# Mutating a minibinder against a DDE superfamily endonuclease

The target was a DDE superfamily endonuclease from Nitrosomonas sp. Nm132.

Target sequence: MLWSLIPNPTTKGRLLLALDDYINPKTGKNIFGCAPFFDHAAKINQSKYPWSQNVVSIGLLKMVKGCWACLPLAFCFYHMKKTIVAQKVRIDGKIPLFQTKFEQAIEMLPEISAAFPGTPLLIVTDSWFGNDGLFKPMRKTVGQHCHMLSRLRVNTILFALPPEHQKHQLG

Starting binder: MSYYRVIATRKDDDDEPWMFNFWDDPDVDDDYVIDEFKDALSLLMGGEDIEDELAKMSIRVIRRR

Modelled complex:
Amino acid sequence: MLWSLIPNPTTKGRLLLALDDYINPKTGKNIFGCAPFFDHAAKINQSKYPWSQNVVSIGLLKMVKGCWACLPLAFCFYHMKKTIVAQKVRIDGKIPLFQTKFEQAIEMLPEISAAFPGTPLLIVTDSWFGNDGLFKPMRKTVGQHCHMLSRLRVNTILFALPPEHQKHQLG
Amino acid sequence: MSYYRVIATRKDDDDEPWMFNFWDDPDVDDDYVIDEFKDALSLLMGGEDIEDELAKMSIRVIRRR
Repeated sequence: MLWSLIPNPTTKGRLLLALDDYINPKTGKNIFGCAPFFDHAAKINQSKYPWSQNVVSIGLLKMVKGCWACLPLAFCFYHMKKTIVAQKVRIDGKIPLFQTKFEQAIEMLPEISAAFPGTPLLIVTDSWFGNDGLFKPMRKTVGQHCHMLSRLRVNTILFALPPEHQKHQLG
Repeated sequence: MSYYRVIATRKDDDDEPWMFNFWDDPDVDDDYVIDEFKDALSLLMGGEDIEDELAKMSIRVIRRR
């Protein structure tokens, strides 16, 4: 329902969706979902493995007055398999099943696509998500025409992301 | 299901080398998929004319099953 209130959600007839992951550093030890996740954007004076939440998110990209804006639509917390096996995370009293970031993205997409029926999708990703292993199951799950576009620097495959993608707006 | 993957790589090293991957669902010819890639890239660059950027790229289409 709330997504139906978004004015002019398409750009030249397509729904532009940014699929991304980012970390959210925290100082509290008891904050849900925290672990020492690798920070691709860590500066020289910062930890490369801050105590943080790791979030997989899908946002709507709209051009607003000459600037790209990202409107968050959906997100979920990523938990490392070792954290789940160690029983250090519970949701509604149950230990969750491990999901890859690809599985989380595929799980979020059907509700978004169903809210915009008949609208072709363009999924924009970084190098990590830009993968046949995501596109093939995504197409089986999404009921309309979709494309995926990713951008890589060849020398940055190991350190992938532009910092602005890792500093996703308040989602 | 079959799909297409377009790989566009910058030719020069003056700036950061770029690689674009584009996935298209329809099983059509190479020229159609390349045009869809160009439209998608133009969209992300704000609808600007990207001919100068495209001229710096080597574009290859891969068909997958």

All structures and binding outcomes here were computed, and none was checked by experiment.

## 1. D24Y+L43Y

With D24Y+L43Y applied, predicted binding fell far below that of the starting binder, which remained the working design. The binder's D24 had hydrogen-bonded to target H147, and its helical L43 had packed against target T11, K12, R14 and L16. Tyrosine may have been too bulky at either site, but no reliable pose emerged.

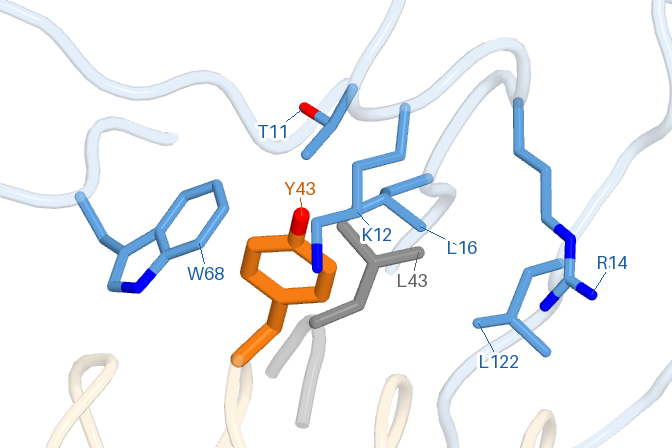
L43Y near target K12, R14 and L16, with the old side chain gray, the new one orange and target residues blue. Here and below, any dashes link polar atoms that lie close in one sampled model; some don't hold up in repeat predictions, and the text doesn't count them.

## 2. M19W+W23L

M19W+W23L lowered predicted binding and was dropped. Both positions lay on the binder's second strand, which paired with the target's backbone. M19 had touched target L152, while W23 had covered target G130, N131, F135 and M148 and hydrogen-bonded to D132. Leucine cannot make that side-chain bond, though the uncertain pose left the cause open.

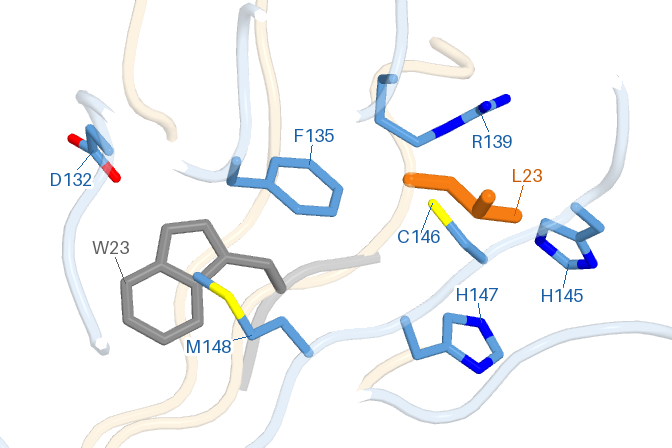
W23L laid onto the earlier pose, near target D132, F135 and M148.

## 3. E16D+W23Y+E36F

Predicted affinity after E16D+W23Y+E36F stood below that of the working design. E16 and E36 had formed salt bridges with target R153 and R14, respectively. Aspartate shortened one acid, phenylalanine removed the other, and tyrosine offered a smaller ring than W23. Without a dependable pose, their effects could not be separated.

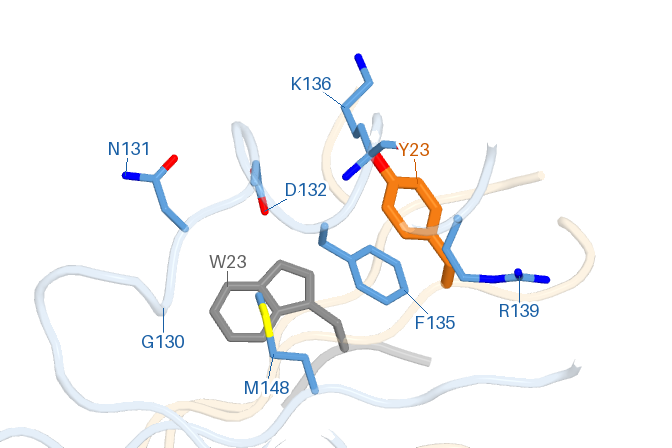
W23Y laid onto the earlier pose, near target G130, D132 and F135.

## 4. D24L+D25Q

When D24L+D25Q was applied, predicted binding went down. The mutations removed the acid bonded to target H147 and the loop acid paired with target R139. Losing these polar contacts plausibly hurt, although the variant could not be placed with confidence.

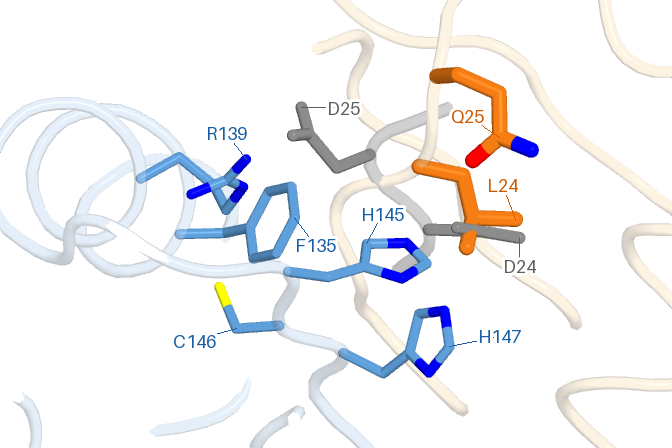
D24L+D25Q laid onto the earlier pose, near target R139 and H147.

## 5. Y3R+F22N+W23F

Y3R+F22N+W23F weakened modelled binding, and its pose was unresolved. Y3, on the first strand, had hydrogen-bonded to target D132 and packed on F135 and K136; F22 had rested on target H147 and L149. Together the mutations stripped away much aromatic surface, which may have mattered.

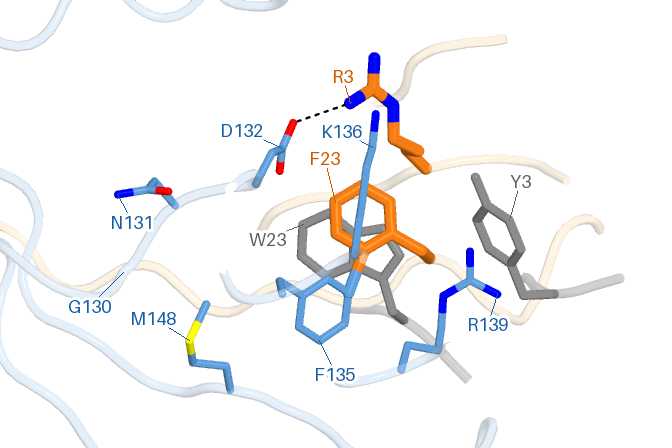
W23F and Y3R near target D132, F135, K136 and R139.

## 6. R5K+W18F

Expected affinity after R5K+W18F lay below the working design's. R5 had only grazed target D132, whereas W18 had packed on target R151 and R153. A smaller ring offers arginines less surface, but no trustworthy pose supported that explanation.

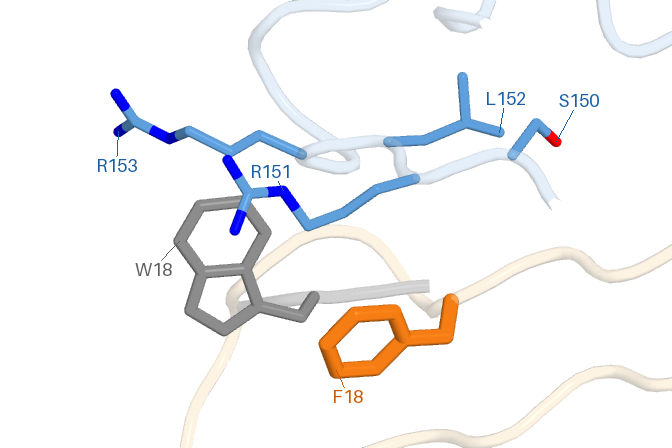
W18F laid onto the earlier pose, near target R151 and R153.

## 7. N21A+P26V+A40Y

With N21A+P26V+A40Y, predicted binding declined, so the starting binder was again retained. N21 had paired with target S150 through its backbone, which alanine could also do, and P26 had no lasting target contact. Tyrosine might have crowded the spot where A40 met target L122, but the pose was too uncertain to tell.

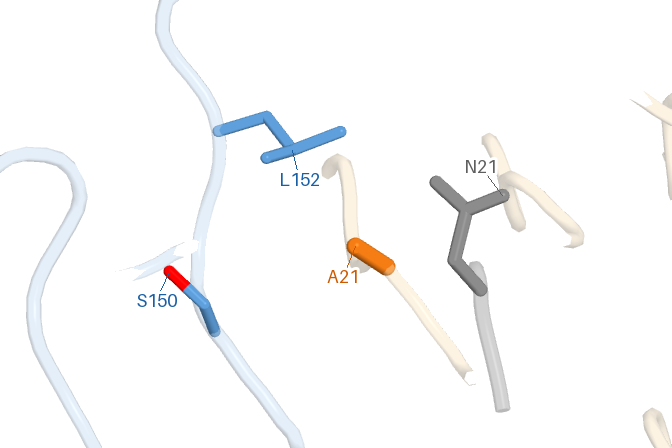
N21A near target S150 and L152.

## 8. A40D+L44I

A40D+L44I raised predicted binding greatly and became the working design. On the binder's helix, D40 kept alanine's contact with target L122 while adding a salt bridge to R14 and a hydrogen bond to H147. I44 retained leucine's packing on target V124 and L149, reached L122 and made a backbone hydrogen bond to W68. An acid beside a branched hydrophobe seemed to suit this mixed surface, though neither mutation was tested alone.

The interface also rearranged. The binder's E36 lost its bridge to target R14, and R5 gained one to target D132. The second strand slipped along the target, so that N21 now paired with target M148 instead of S150.

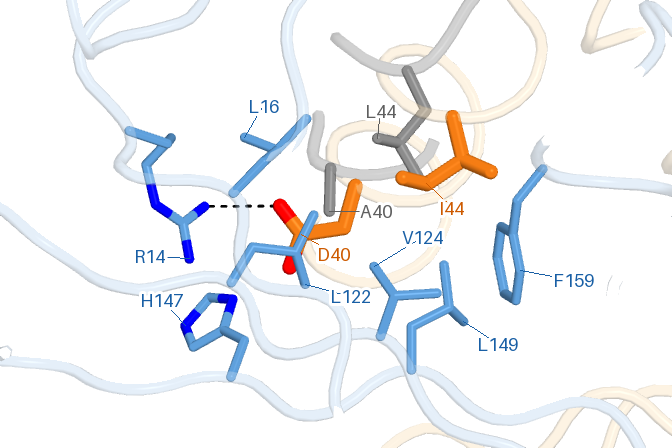
L44I and A40D near target R14, L122, V124, H147 and L149.

## 9. P17Y+F22G

Predicted affinity after P17Y+F22G stood below the new working design's, and the pair was discarded. Y17 added backbone pairing with target L152 and packing on V154. G22 made a backbone hydrogen bond to target R139 but gave up the ring that had rested on H147, and the binder's W23 lost contact with target F135. The lost packing, or glycine's flexibility within a strand, may have outweighed the gains.

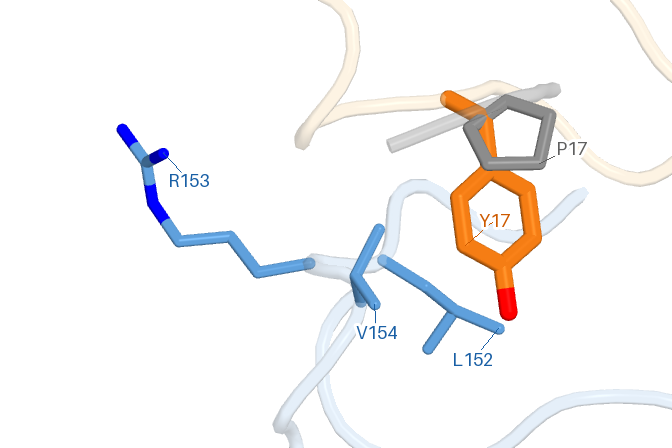
P17Y near target L152, R153 and V154.

## 10. R10Y+E16M+N21E

When R10Y+E16M+N21E was applied, predicted binding stayed about flat, and the working design was unchanged. M16 traded glutamate's contact with target L152 for packing and a backbone hydrogen bond at R151, which Y10 only brushed. E21 kept asparagine's contacts with target F135 and M148 but brought a negative charge close to D132, possibly offsetting any gain.

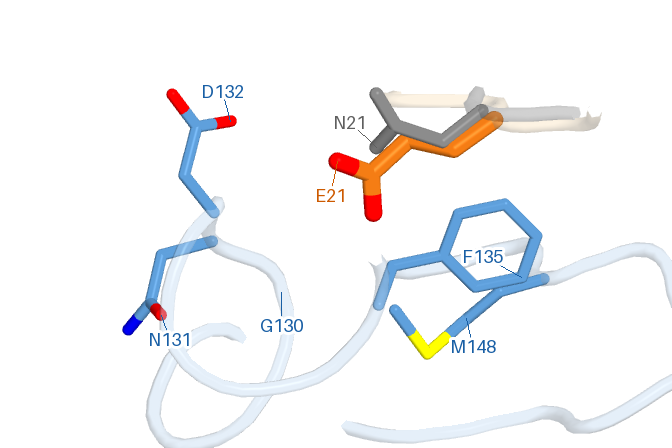
N21E near target D132, F135 and M148.

## 11. R10Y+E16M+E36T

R10Y+E16M+E36T improved predicted binding and was carried forward. Unlike R10, Y10 packed on target R151, while M16 lay against R151 and R153 and again made its backbone hydrogen bond. Arginine's long stem and flat head can accommodate such uncharged partners. T36 largely gave up glutamate's contact with target H147. Relative to design 10, either keeping N21 or introducing T36 could have made the difference.

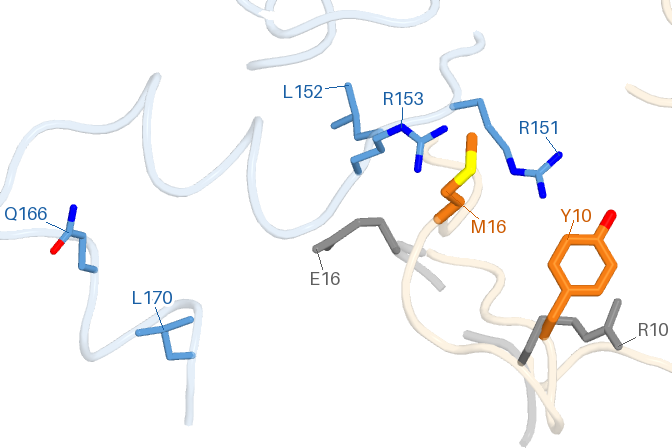
E16M and R10Y near target R151, L152 and R153.

## 12. M1L+M16V

Modelled affinity after M1L+M16V was about level with the working design's, and the pair was not kept. L1 packed on target R139 and Q144 as methionine had. V16 lost the backbone hydrogen bond to target R151 but packed along R151, L152 and R153, suggesting that methionine was not essential there.

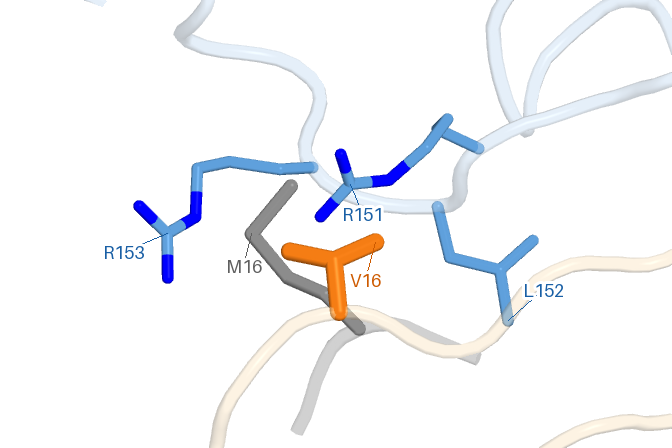
M16V near target R151, L152 and R153.

## 13. F20E+D40E

With F20E+D40E, predicted binding dropped steeply, and the mutations were rejected. E40 preserved aspartate's bonds to target R14 and H147. E20 formed a backbone hydrogen bond with target S150 but lost phenylalanine's packing on H147, M148 and L149, and the binder shifted. Placing a charge on this largely nonpolar patch was the likelier cause, though the longer acid at 40 may have contributed.

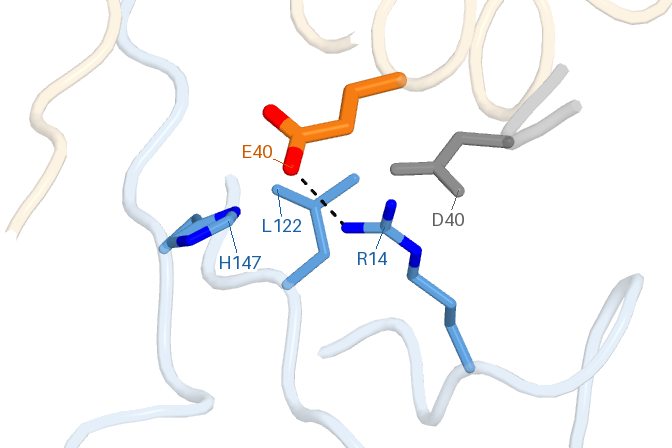
D40E near target R14, L122 and H147.

## 14. M1L+N21Y+D40I

M1L+N21Y+D40I sharply reduced predicted binding and was set aside. I40 still touched target R14 and L122 but could not supply the salt bridge or the hydrogen bond to H147. Y21 spread onto target G130, N131 and M148, L1 scarcely reached R139, and the pose moved. Losing the acid probably hurt, but the bulk of Y21 could also have displaced the strand.

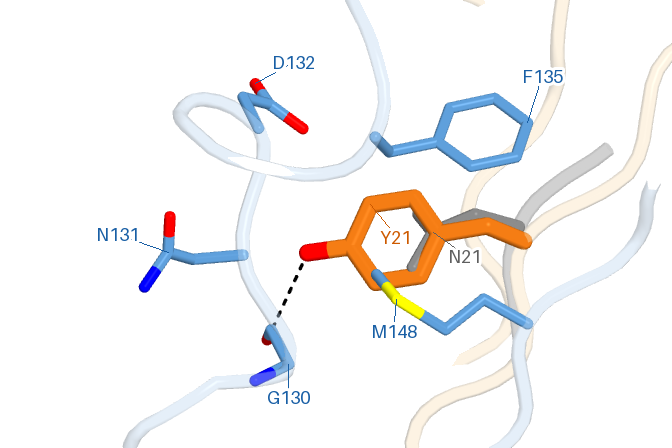
N21Y near target G130, N131, F135 and M148.

## 15. P17Y+N21E+W23S

Predicted affinity after P17Y+N21E+W23S stood above the working design's, and this variant replaced it. Y17 kept the backbone pairing with target L152 and added packing on L152, R153 and V154. E21 lost a hydrogen bond to target G130 but held on to F135 and M148. S23 exchanged tryptophan's packing on target F135, K136 and R139 for a hydrogen bond to R139, against which the binder's Y3 now packed.

W23 had left its original site when the strand slipped, which may explain why it was now replaceable. P17Y and N21E had each appeared in a design that brought no predicted gain, so their value may have depended on the accompanying mutations.

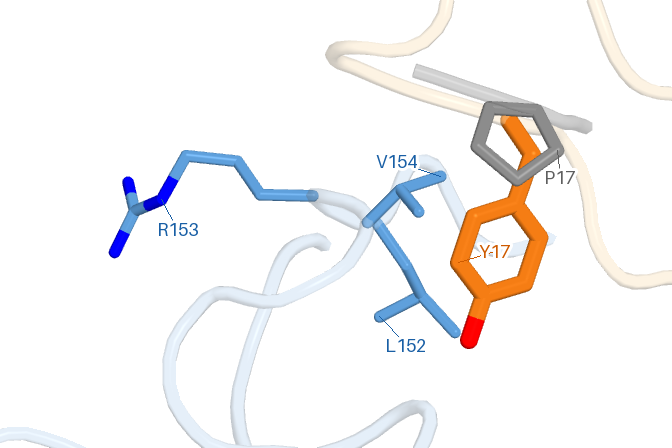
P17Y beside target L152, R153 and V154.

## 16. M19L+I62L+R64L

When M19L+I62L+R64L was applied, predicted binding hardly changed, and the mutations were not adopted. L19 reproduced methionine's backbone pairing with target S150 and packing on L152. Position 62 had no persistent target contact with either residue. L64 gave up a salt bridge to target D132, perhaps tolerably because the binder's R5 also engaged that acid.

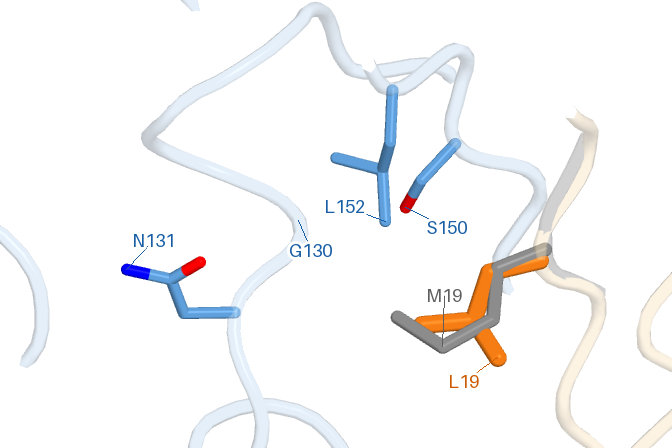
M19L near target S150 and L152.

## What the predictions favor

Design 15 was the best overall, with a confidently modelled interface and far stronger predicted binding than the start. It carried R10Y+E16M+P17Y+N21E+W23S+E36T+A40D+L44I.

Final binder: MSYYRVIATYKDDDDMYWMFEFSDDPDVDDDYVIDTFKDDLSLIMGGEDIEDELAKMSIRVIRRR

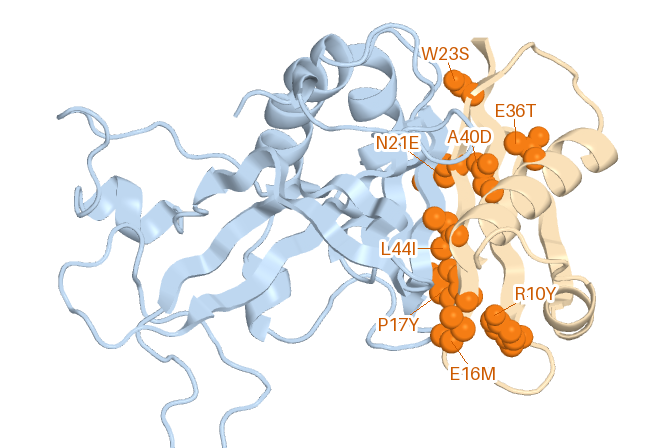
The final complex, with the target pale blue, the binder pale orange and side chains that differ from the start as orange spheres.

The predictions favored a binder strand whose positions 15, 17, 19 and 21 paired backbone to backbone with target V154, L152, S150 and M148. Along it, the preferred design used a nonpolar residue at 16 and aromatics at 17 and 18 against target R151 to V154, and phenylalanines at 20 and 22 over target H147. Methionine and leucine both served at 19.

On the helix, the predictions favored aspartate at 40 between target R14 and H147, with hydrophobic F37, L43 and I44 covering target L16, L122, V124 and L149. At the other edge, the binder's Y3 rested on target F135, its R5 met D132 and its small polar S23 bonded to R139.

The predictions argued against a charge at 20, glycine at 22, a hydrophobe at 40 and tyrosine at 43, and against replacing W23 while it still occupied its original site. Each of these came with other mutations, so they are cautions rather than isolated effects.